Substitutions in a minibinder against a bacterial ASCH domain-containing protein

Target sequence: MTAQHHSVKIMWENYLKAKKEKDNEEPNEKECASWHFCNNEKDANELAELVLKGIKRATASLYDGYAFEDQSIPEVGNHSIITNWEGVGQCIIKTIKIDVVAFKDVTAEFAKTEGEGDQSLDYWRRGHWKFFSEEKKMMNEEPTEDMLVVCEEFEIVYK

Starting binder sequence: MSFESVEVDPARNIAKLRSRSGREYIAFQREDGGVAVVYEWRRRYVLIELEEDGFDVSVLDEEPEKPEPITPENLRLAAELIEFFRSLSRRR

The predicted pose of the binder on its target:
């Protein structure tokens, strides 16, 4: 069992303090979910860096994966702490838009917002098809153009 | 994370762990002594098996056999396995 890296709690506490001082608001959350991108160190760290640079402003995941892993899909307003592969907190994001669409219907605009590679839809489709196919294989299912994708847009609220 | 309930059923060689979202995981010990967890999903069975360097996931048409009693140590490992499985990264 891998314990949460201590930087995650510290970052969340620092954010809550800063938000209270700046906006005179106090979020209701006592804890914030933390996660890294992808399933390997290279991609997890590279994509976190793209978020920190303001280049990656969206993320995508398989709709069916949430139920498969006994989780709910994200909602607008949710906070997340993006970590690197080792679990070290990198920044806090706030979800600002959620769309659930078929893989074939993901737009060039969304691909540009995700900001990976050359930011083209073609690059997006190749990378995400490979990534989602691995998850579908775990589910003993075949990937299809109709598979539902949770398209999540976000903004950095603390780094 | 904590479970809503944990119930041992020695007659069936299992323990039942219910997550706070309501999913019922069945923990059991494989014939080789290994730790496994199974739950029903879309009328099939998702089998999660603890391995030396992580875990394997497979989807079965039929519920796996549970020939060996589960030990308290393996029940604790099963609970940890469920938590690790639920924390898999799915975002790109």
């Amino acid at each position: 069992m891998t314990a949460q890296h201590h930087s995650v709690k510290i970052m969340w506490e620092n954010y809550l303090k800063a938000k209270k001082e700046k906006d005179n608001e106090e979020p209701n959350e006592k804890e914030c979910a933390s996660w890294h991108f992808c399933n390997n160190e290279k991609d997890a760290n590279e994509l976190a860096e793209l978020v920190l640079k303001g280049i990656k402003r969206a993320t995508a995941s398989l709709y069916d994966g949430y139920a498969f892993e006994d989780q709910s899909i994200p909602e607008v307003g949710n906070h997340s702490i993006i970590t690197n592969w080792e679990g070290v907190g990198q920044c806090i994001i706030k979800t600002i838009k959620i769309d659930v669409v078929a893989f074939k219907d993901v737009t060039a605009e969304f691909a540009k917002t995700e900001g990976e590679g050359d930011q083209s839809l073609d690059y997006w489709r190749r990378g995400h098809w490979k990534f989602f196919s691995e998850e579908k294989k775990m589910m003993n299912e075949e990937p299809t153009e109709d598979m539902l994708v949770v398209c999540e847009e976000f903004e950095i609220v603390y780094k | 994370m904590s479970f809503e309930s944990v119930e041992v059923d020695p007659a069936r060689n299992i323990a039942k762990l219910r997550s706070r979202s309501g999913r019922e995981y069945i923990a059991f010990q494989r014939e080789d002594g290994g730790v496994a967890v199974v739950y029903e999903w879309r009328r099939r069975y998702v089998l999660i098996e603890l391995e030396e360097d992580g875990f394997d996931v497979s989807v079965l048409d039929e519920e796996p056999e549970k020939p060996e009693p589960i030990t308290p140590e393996n029940l604790r490992l099963a609970a940890e396995l469920i938590e690790f499985f639920r924390s898999l990264s799915r975002r790109r």

All structures and effects on binding reported here came from computation, not from experiment.

Trial 1. R91Q changed a loop residue near the binder's C terminus, where arginine had rested against target W35 and T59, formed a salt bridge with E152 and paired its backbone with that of C38. Computed binding stayed about level. Glutamine kept the W35 and C38 contacts, reached F37, and hydrogen-bonded to T59 and Y66, which may have offset the lost salt bridge. The starting design remained the parent.

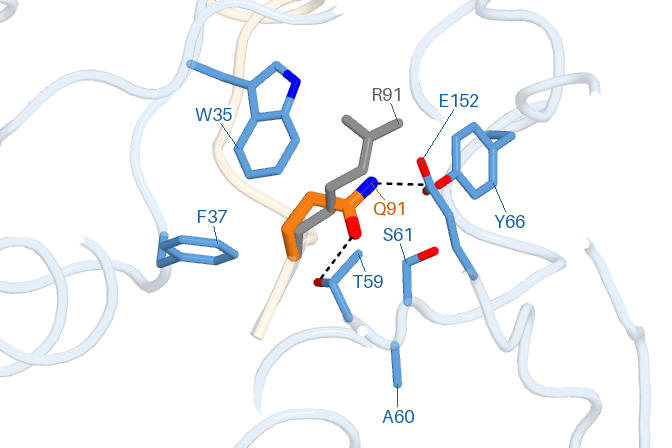
R91Q near target W35, T59, Y66 and E152, with the old side chain gray, the new one orange and target residues blue. Throughout, dashed lines are the polar contacts of just the one model drawn; the description keeps to bonds found in a majority of the models.

Trial 2. S89R replaced a serine in the same loop that had hydrogen-bonded to the backbone of target H36 and C38. The variant came out ahead in the prediction and became the parent. Arginine gave up those bonds but formed salt bridges with target E69 and E135, lay against G65 and Y66, and hydrogen-bonded to the L62 backbone. Its length and positive charge probably suited this acidic patch, even though binder R90 lost its own salt bridge to E69.

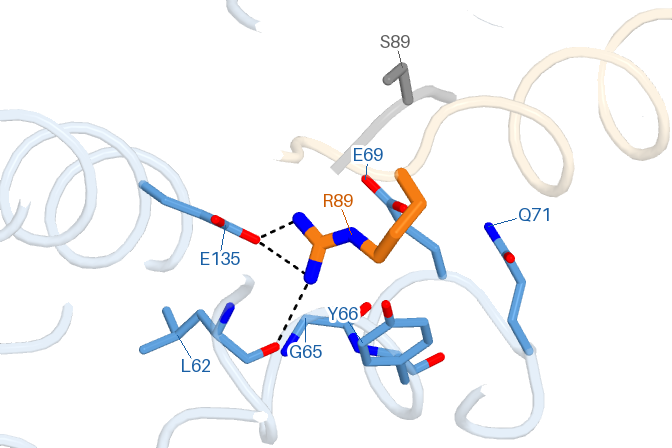
S89R near target L62, G65, Y66, E69 and E135, with the old binder laid onto the new pose.

Trial 3. K16I+A79Q+L88S altered a strand lysine and a helix alanine, neither in steady contact with the target, and a loop leucine that grazed target E69 and Q71. Computed binding went up, and all three were carried into the new parent. I16 and Q79 stayed off the interface, and S88 only brushed E69. Binder R89 moved its hydrogen bond from the backbone of target L62 to that of G65, and binder E80 regained contact with target M1. These small shifts did not clearly explain the gain, and no single substitution could be credited.

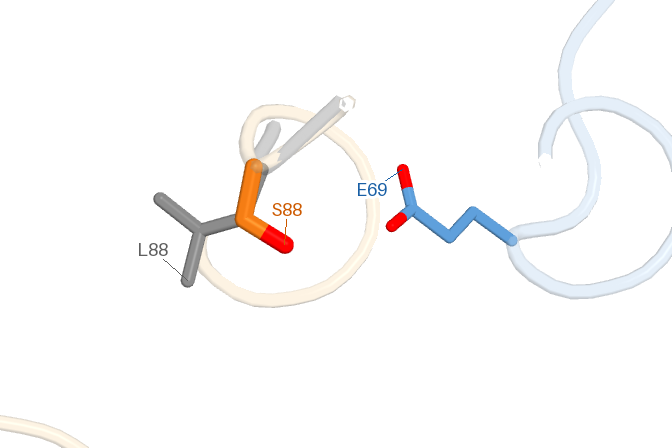
L88S beside target E69.

Trial 4. Q29P put proline into the binder's third strand, at a position with no lasting target contact. The calculation showed no real preference, and the parent was kept. Proline made no contact either. It often disrupts strands by removing a backbone hydrogen-bond donor, but any such cost did not show in predicted binding.

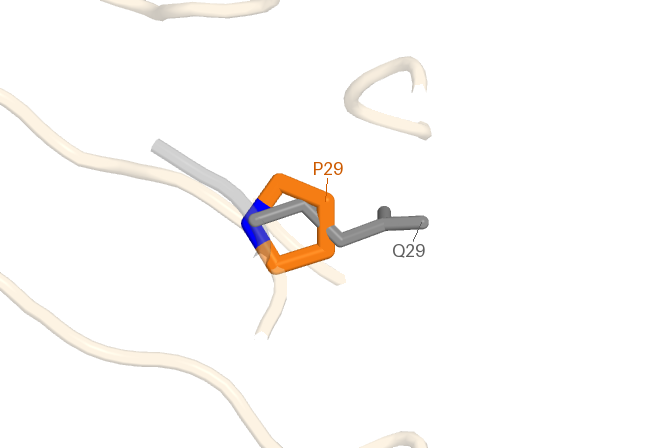
Q29P, with no target residue close enough to be drawn.

Trial 5. E51D shortened an acidic loop residue that lay clear of the target. Computed binding hardly moved, so the parent stood. Aspartate kept the same charge and also stayed off the interface, which presumably left the target facing the same surface.

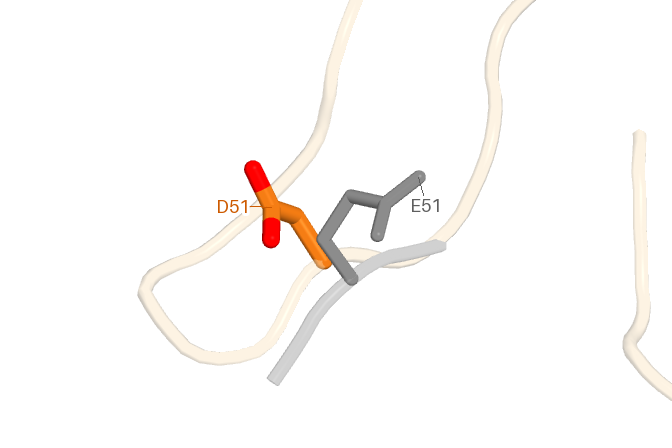
E51D, with no target residue within drawing range.

Trial 6. R20P+R30M+E68L removed three binder charges, two in loops and one in a strand, none of them steadily touching the target. The variant finished roughly even with the parent in the prediction and was not kept. The new residues formed no contacts, and binder W41 slipped off target M139. Neither that contact nor this set of outlying charges appeared essential.

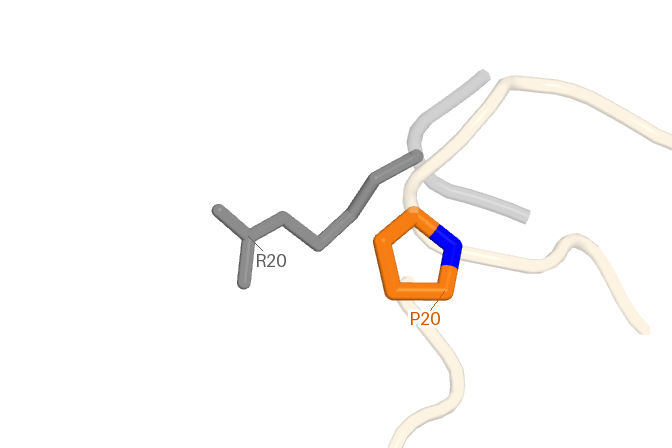
R20P, with no target residue near enough to show.

Trial 7. S88R placed a long, positive side chain where the binder's serine had just grazed target E69. It was predicted to diminish binding, and S88 was retained. R88 lay against E69 and formed a salt bridge with it, and binder R91 recovered its bridge to target E152. However, the adjacent R89 lost its contacts with target G65 and Y66. A second arginine at E69 may have displaced the first, costing more than the added ion pairs supplied.

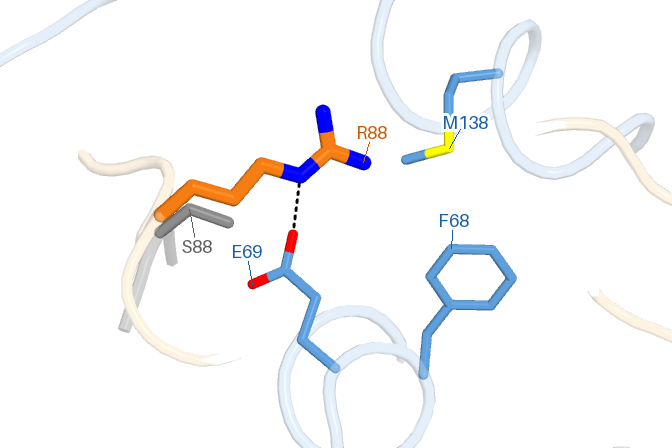
S88R near target F68, E69 and M138.

Trial 8. S19Q lengthened a residue on the binder's second strand whose hydroxyl had hydrogen-bonded to target D70. The calculation disfavored it, leaving the parent unchanged. Glutamine made only glancing contact with D70, binder Y25 lost its hydrogen bond and packing there, and binder R86 no longer packed against it. Although glutamine can donate hydrogen bonds, it was probably too long for the close cluster of donors around this carboxylate.

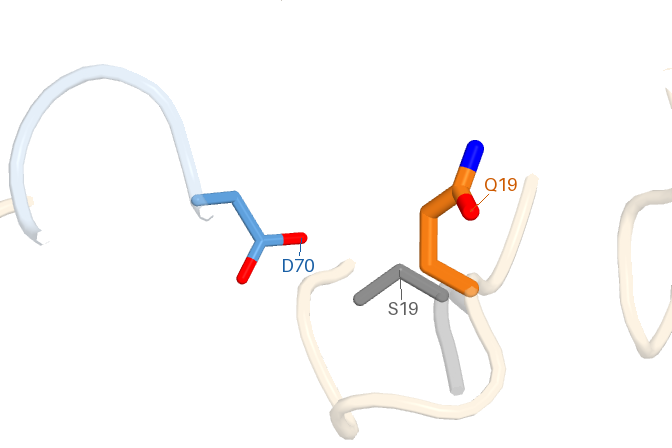
S19Q beside target D70.

Trial 9. R89E+R91H+R92Q replaced three arginines in the binder's tail. R89 had bridged target E69 and E135, R91 had touched W35 and C38, and R92 had lain among C38, G127, H128 and F131 while pairing with E116. Computed binding went down sharply, and the set was dropped. E89 touched only target W35. H91 kept its contacts and added a hydrogen bond to Y66, while Q92 held much of its packing but lost E116 and G127. Removing positive charge from a region facing several glutamates was the likely cause, though the cost could not be divided among the substitutions.

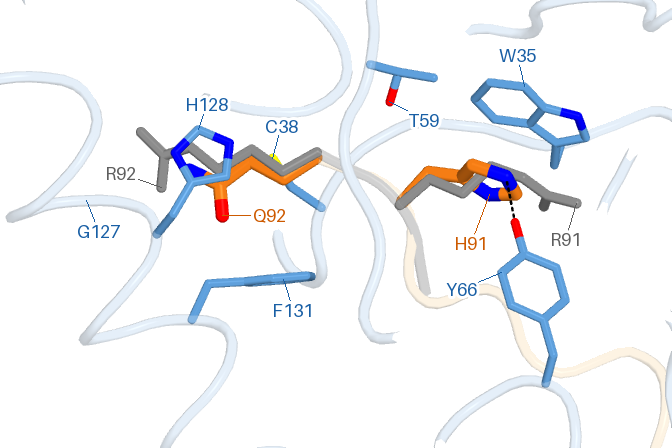
R92Q and R91H near target W35, C38, Y66, H128 and F131.

Trial 10. V59F+L81Y+R91Y introduced three aromatic rings. Strand residue V59 had sat against target F68, M139 and N140, helix residue L81 had brushed M1, and R91 had contacted W35 and C38. The combination came out behind in the prediction and was not adopted. F59 and Y91 kept the same partners, while Y81 had no steady contact. Binder W41 shifted from target M139 and E141 toward A67, and binder R44 lost its hydrogen bond to the N140 backbone. The extra bulk at 59 may have crowded these neighbors, but it was not tested alone.

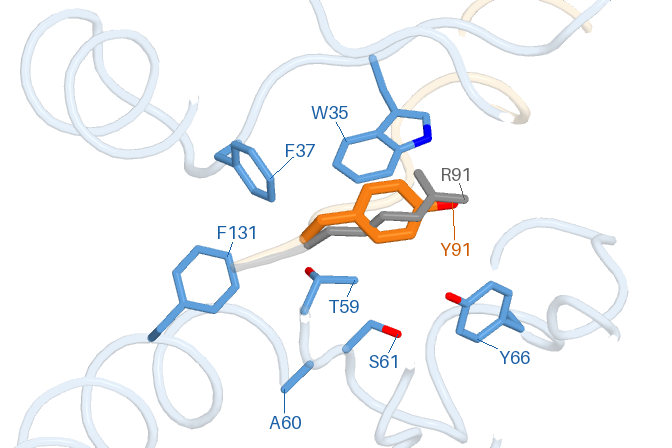
R91Y near target W35, F37, T59 and Y66.

Trial 11. W41Y exchanged one aromatic residue for another on the binder's fourth strand, where tryptophan had covered target F68, M139 and E141. Predicted binding was essentially unchanged, and W41 stayed. Tyrosine lay against A67 and F68, while binder R44 lost its bond to target N140. A smaller ring that still met F68 was apparently sufficient.

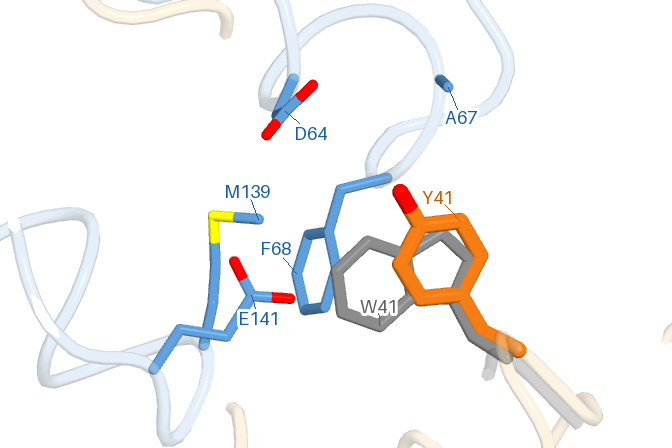
W41Y near target A67, F68, M139 and E141.

Trial 12. E51D+E52Y+L81Y changed two binder loop glutamates away from the interface and the leucine that skimmed target M1. The calculation favored the parent, which was kept. D51 and Y52 made no steady contacts, and Y81 settled against M1, so the contacts did not explain the decline. E51D alone had been neutral, which pointed toward one or both tyrosines. L81Y had also been in the disfavored set of trial 10, but was never isolated.

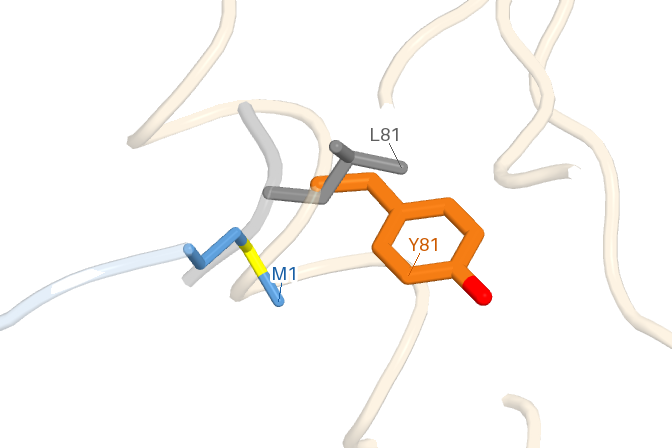
L81Y beside target M1.

Trial 13. R42K+V59R+E80K altered a loop arginine that had formed salt bridges with target D64 and E141, the valine against F68, M139 and N140, and a helix glutamate touching M1. Together they were predicted to diminish binding greatly, and none was kept. K42 bridged only E141, and K80 still touched M1. R59 hydrogen-bonded to the M139 backbone but left F68, while binder W41 and R44 lost contacts along target M139 to E141. Both the missing D64 bridge and a charge introduced into a largely nonpolar patch could have contributed.

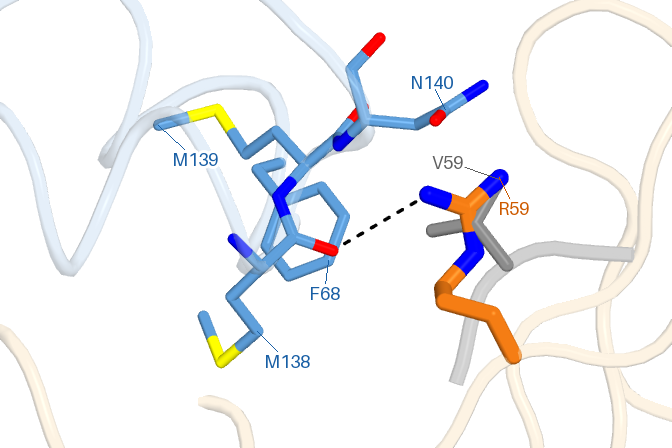
V59R near target F68, M138, M139 and N140.

Trial 14. W41A cut the binder's tryptophan, which had spanned target F68, M139 and E141, back to a methyl group. Computed binding fell steeply, so the parent was retained. Alanine still touched F68 and its backbone hydrogen-bonded to N140, but the pose shifted. Binder S19 and S21 lost their hydrogen bonds to target D70, and binder R23 lost its bond to A67. Since tyrosine had been tolerated, a large ring here probably helped set the binder's position on the target.

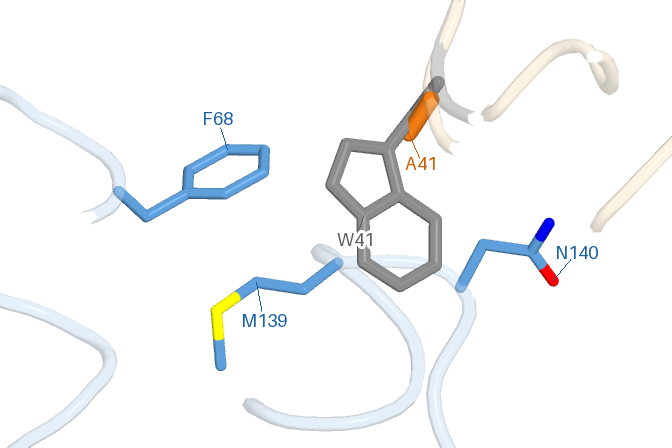
W41A near target F68, M139 and N140, with the old binder laid onto the new pose.

Trial 15. R23E+L50Q+L81A reversed the charge of a strand arginine that had hydrogen-bonded to the backbone of target A67 and F68 and rested on D70, and replaced two leucines that only grazed M1. The variant came out far behind in the prediction and was discarded. No reliable binding pose emerged, so new contacts could not be assigned. Glutamate cannot donate arginine's hydrogen bonds and would be expected to repel D70, though losing the leucines might also have unsettled the binder's fold.

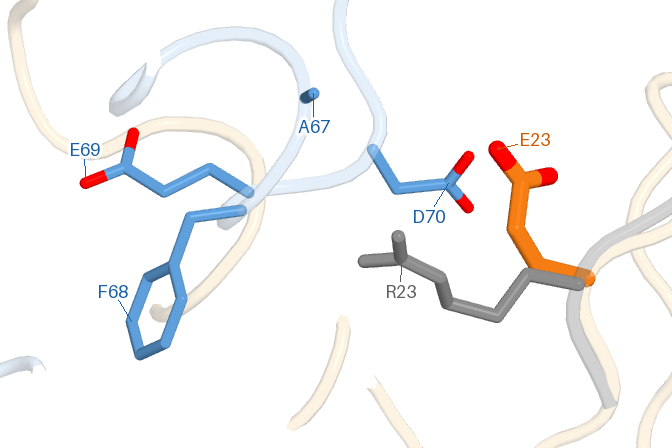
R23E near target A67, F68, E69 and D70, with the variant laid onto the earlier design's pose.

Trial 16. R86L replaced a helix arginine that had held target D70 through a salt bridge, packing and a hydrogen bond to its backbone. The calculation strongly disfavored the substitution, and R86 was kept. Leucine preserved only the main-chain hydrogen bond to target Q71, and binder Y25 also lost hold of D70. A nonpolar side chain could not pair with the carboxylate, and the arginine had probably helped organize the other groups around it.

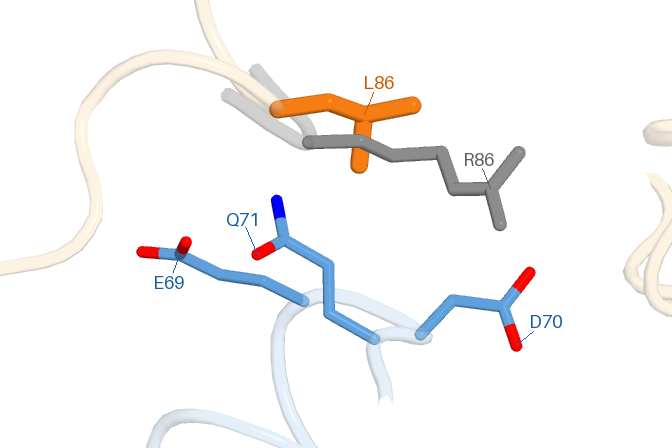
R86L near target E69, D70 and Q71.

Trial 17. F84E put an acid in place of a helix phenylalanine lying against target M1. Computed binding went neither appreciably up nor down, and the parent was left as it was. Glutamate still touched M1, suggesting that this contact at the target's N terminus had little need of an aromatic ring.

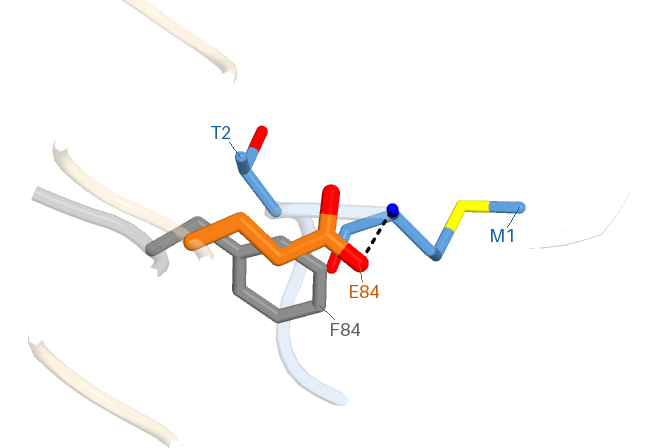
F84E beside target M1 and T2.

Trial 18. V57A+L81M+R90Y changed a strand valine resting on target F68 and M138, the leucine at the edge of M1, and a tail arginine lying along F131 and E135. Computed binding went down by a wide margin, and the variant was set aside. A57 left F68 and only brushed M138, M81 still grazed M1, and Y90 turned toward H36, C38 and N39. Binder R89 also lost its bond to target G65, and binder W41 left M139 and E141. Thinner packing at F68 and a rearranged tail were both plausible causes.

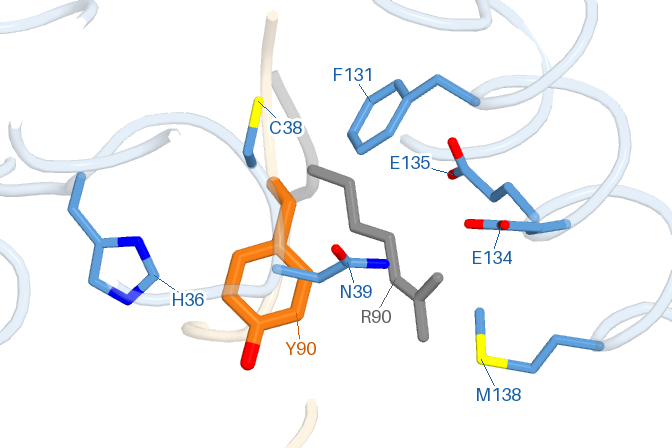
R90Y near target H36, C38, N39, F131 and E135.

The best design overall was the parent from trial 3, carrying K16I+A79Q+L88S+S89R. It came out ahead of the starting design in the prediction, with a confidently modelled interface.

Final binder sequence: MSFESVEVDPARNIAILRSRSGREYIAFQREDGGVAVVYEWRRRYVLIELEEDGFDVSVLDEEPEKPEPITPENLRLAQELIEFFRSSRRRR

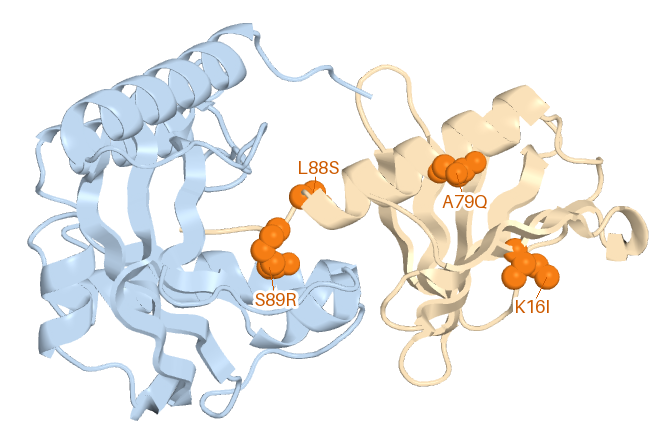
The whole final complex, with the target pale blue, the binder pale orange and side chains that differ from the start as orange spheres.

The predictions favored a binder that surrounded target D70 with hydrogen-bond donors and positive charge, supplied by S19, S21, R23, Y25 and R86. A longer side chain at 19 and a nonpolar one at 86 were each disfavored alone. Around target F68, M138 and M139, the preferred surface was largely nonpolar, made of binder V46, V57, V59, F85 and a large aromatic at 41, either tryptophan or tyrosine. Binder R42 flanked it, pairing with target D64 and E141. Alanine at 41 was very costly, and the sets that enlarged or charged 59 or trimmed 57 also fell behind, though those substitutions were not isolated.

In the binder's tail, the calculation favored arginine at 89 to reach target E69 and E135, the only single substitution predicted to boost binding. The best design also kept R90 along target F131 and R92 paired with E116, while position 91 accepted glutamine in the starting design. Contact with target M1 appeared undemanding, at least at binder position 84. The predictions argued against stripping the tail's positive charge, crowding R89 with another arginine at 88, and, less directly, placing an acid at 23 beside target D70.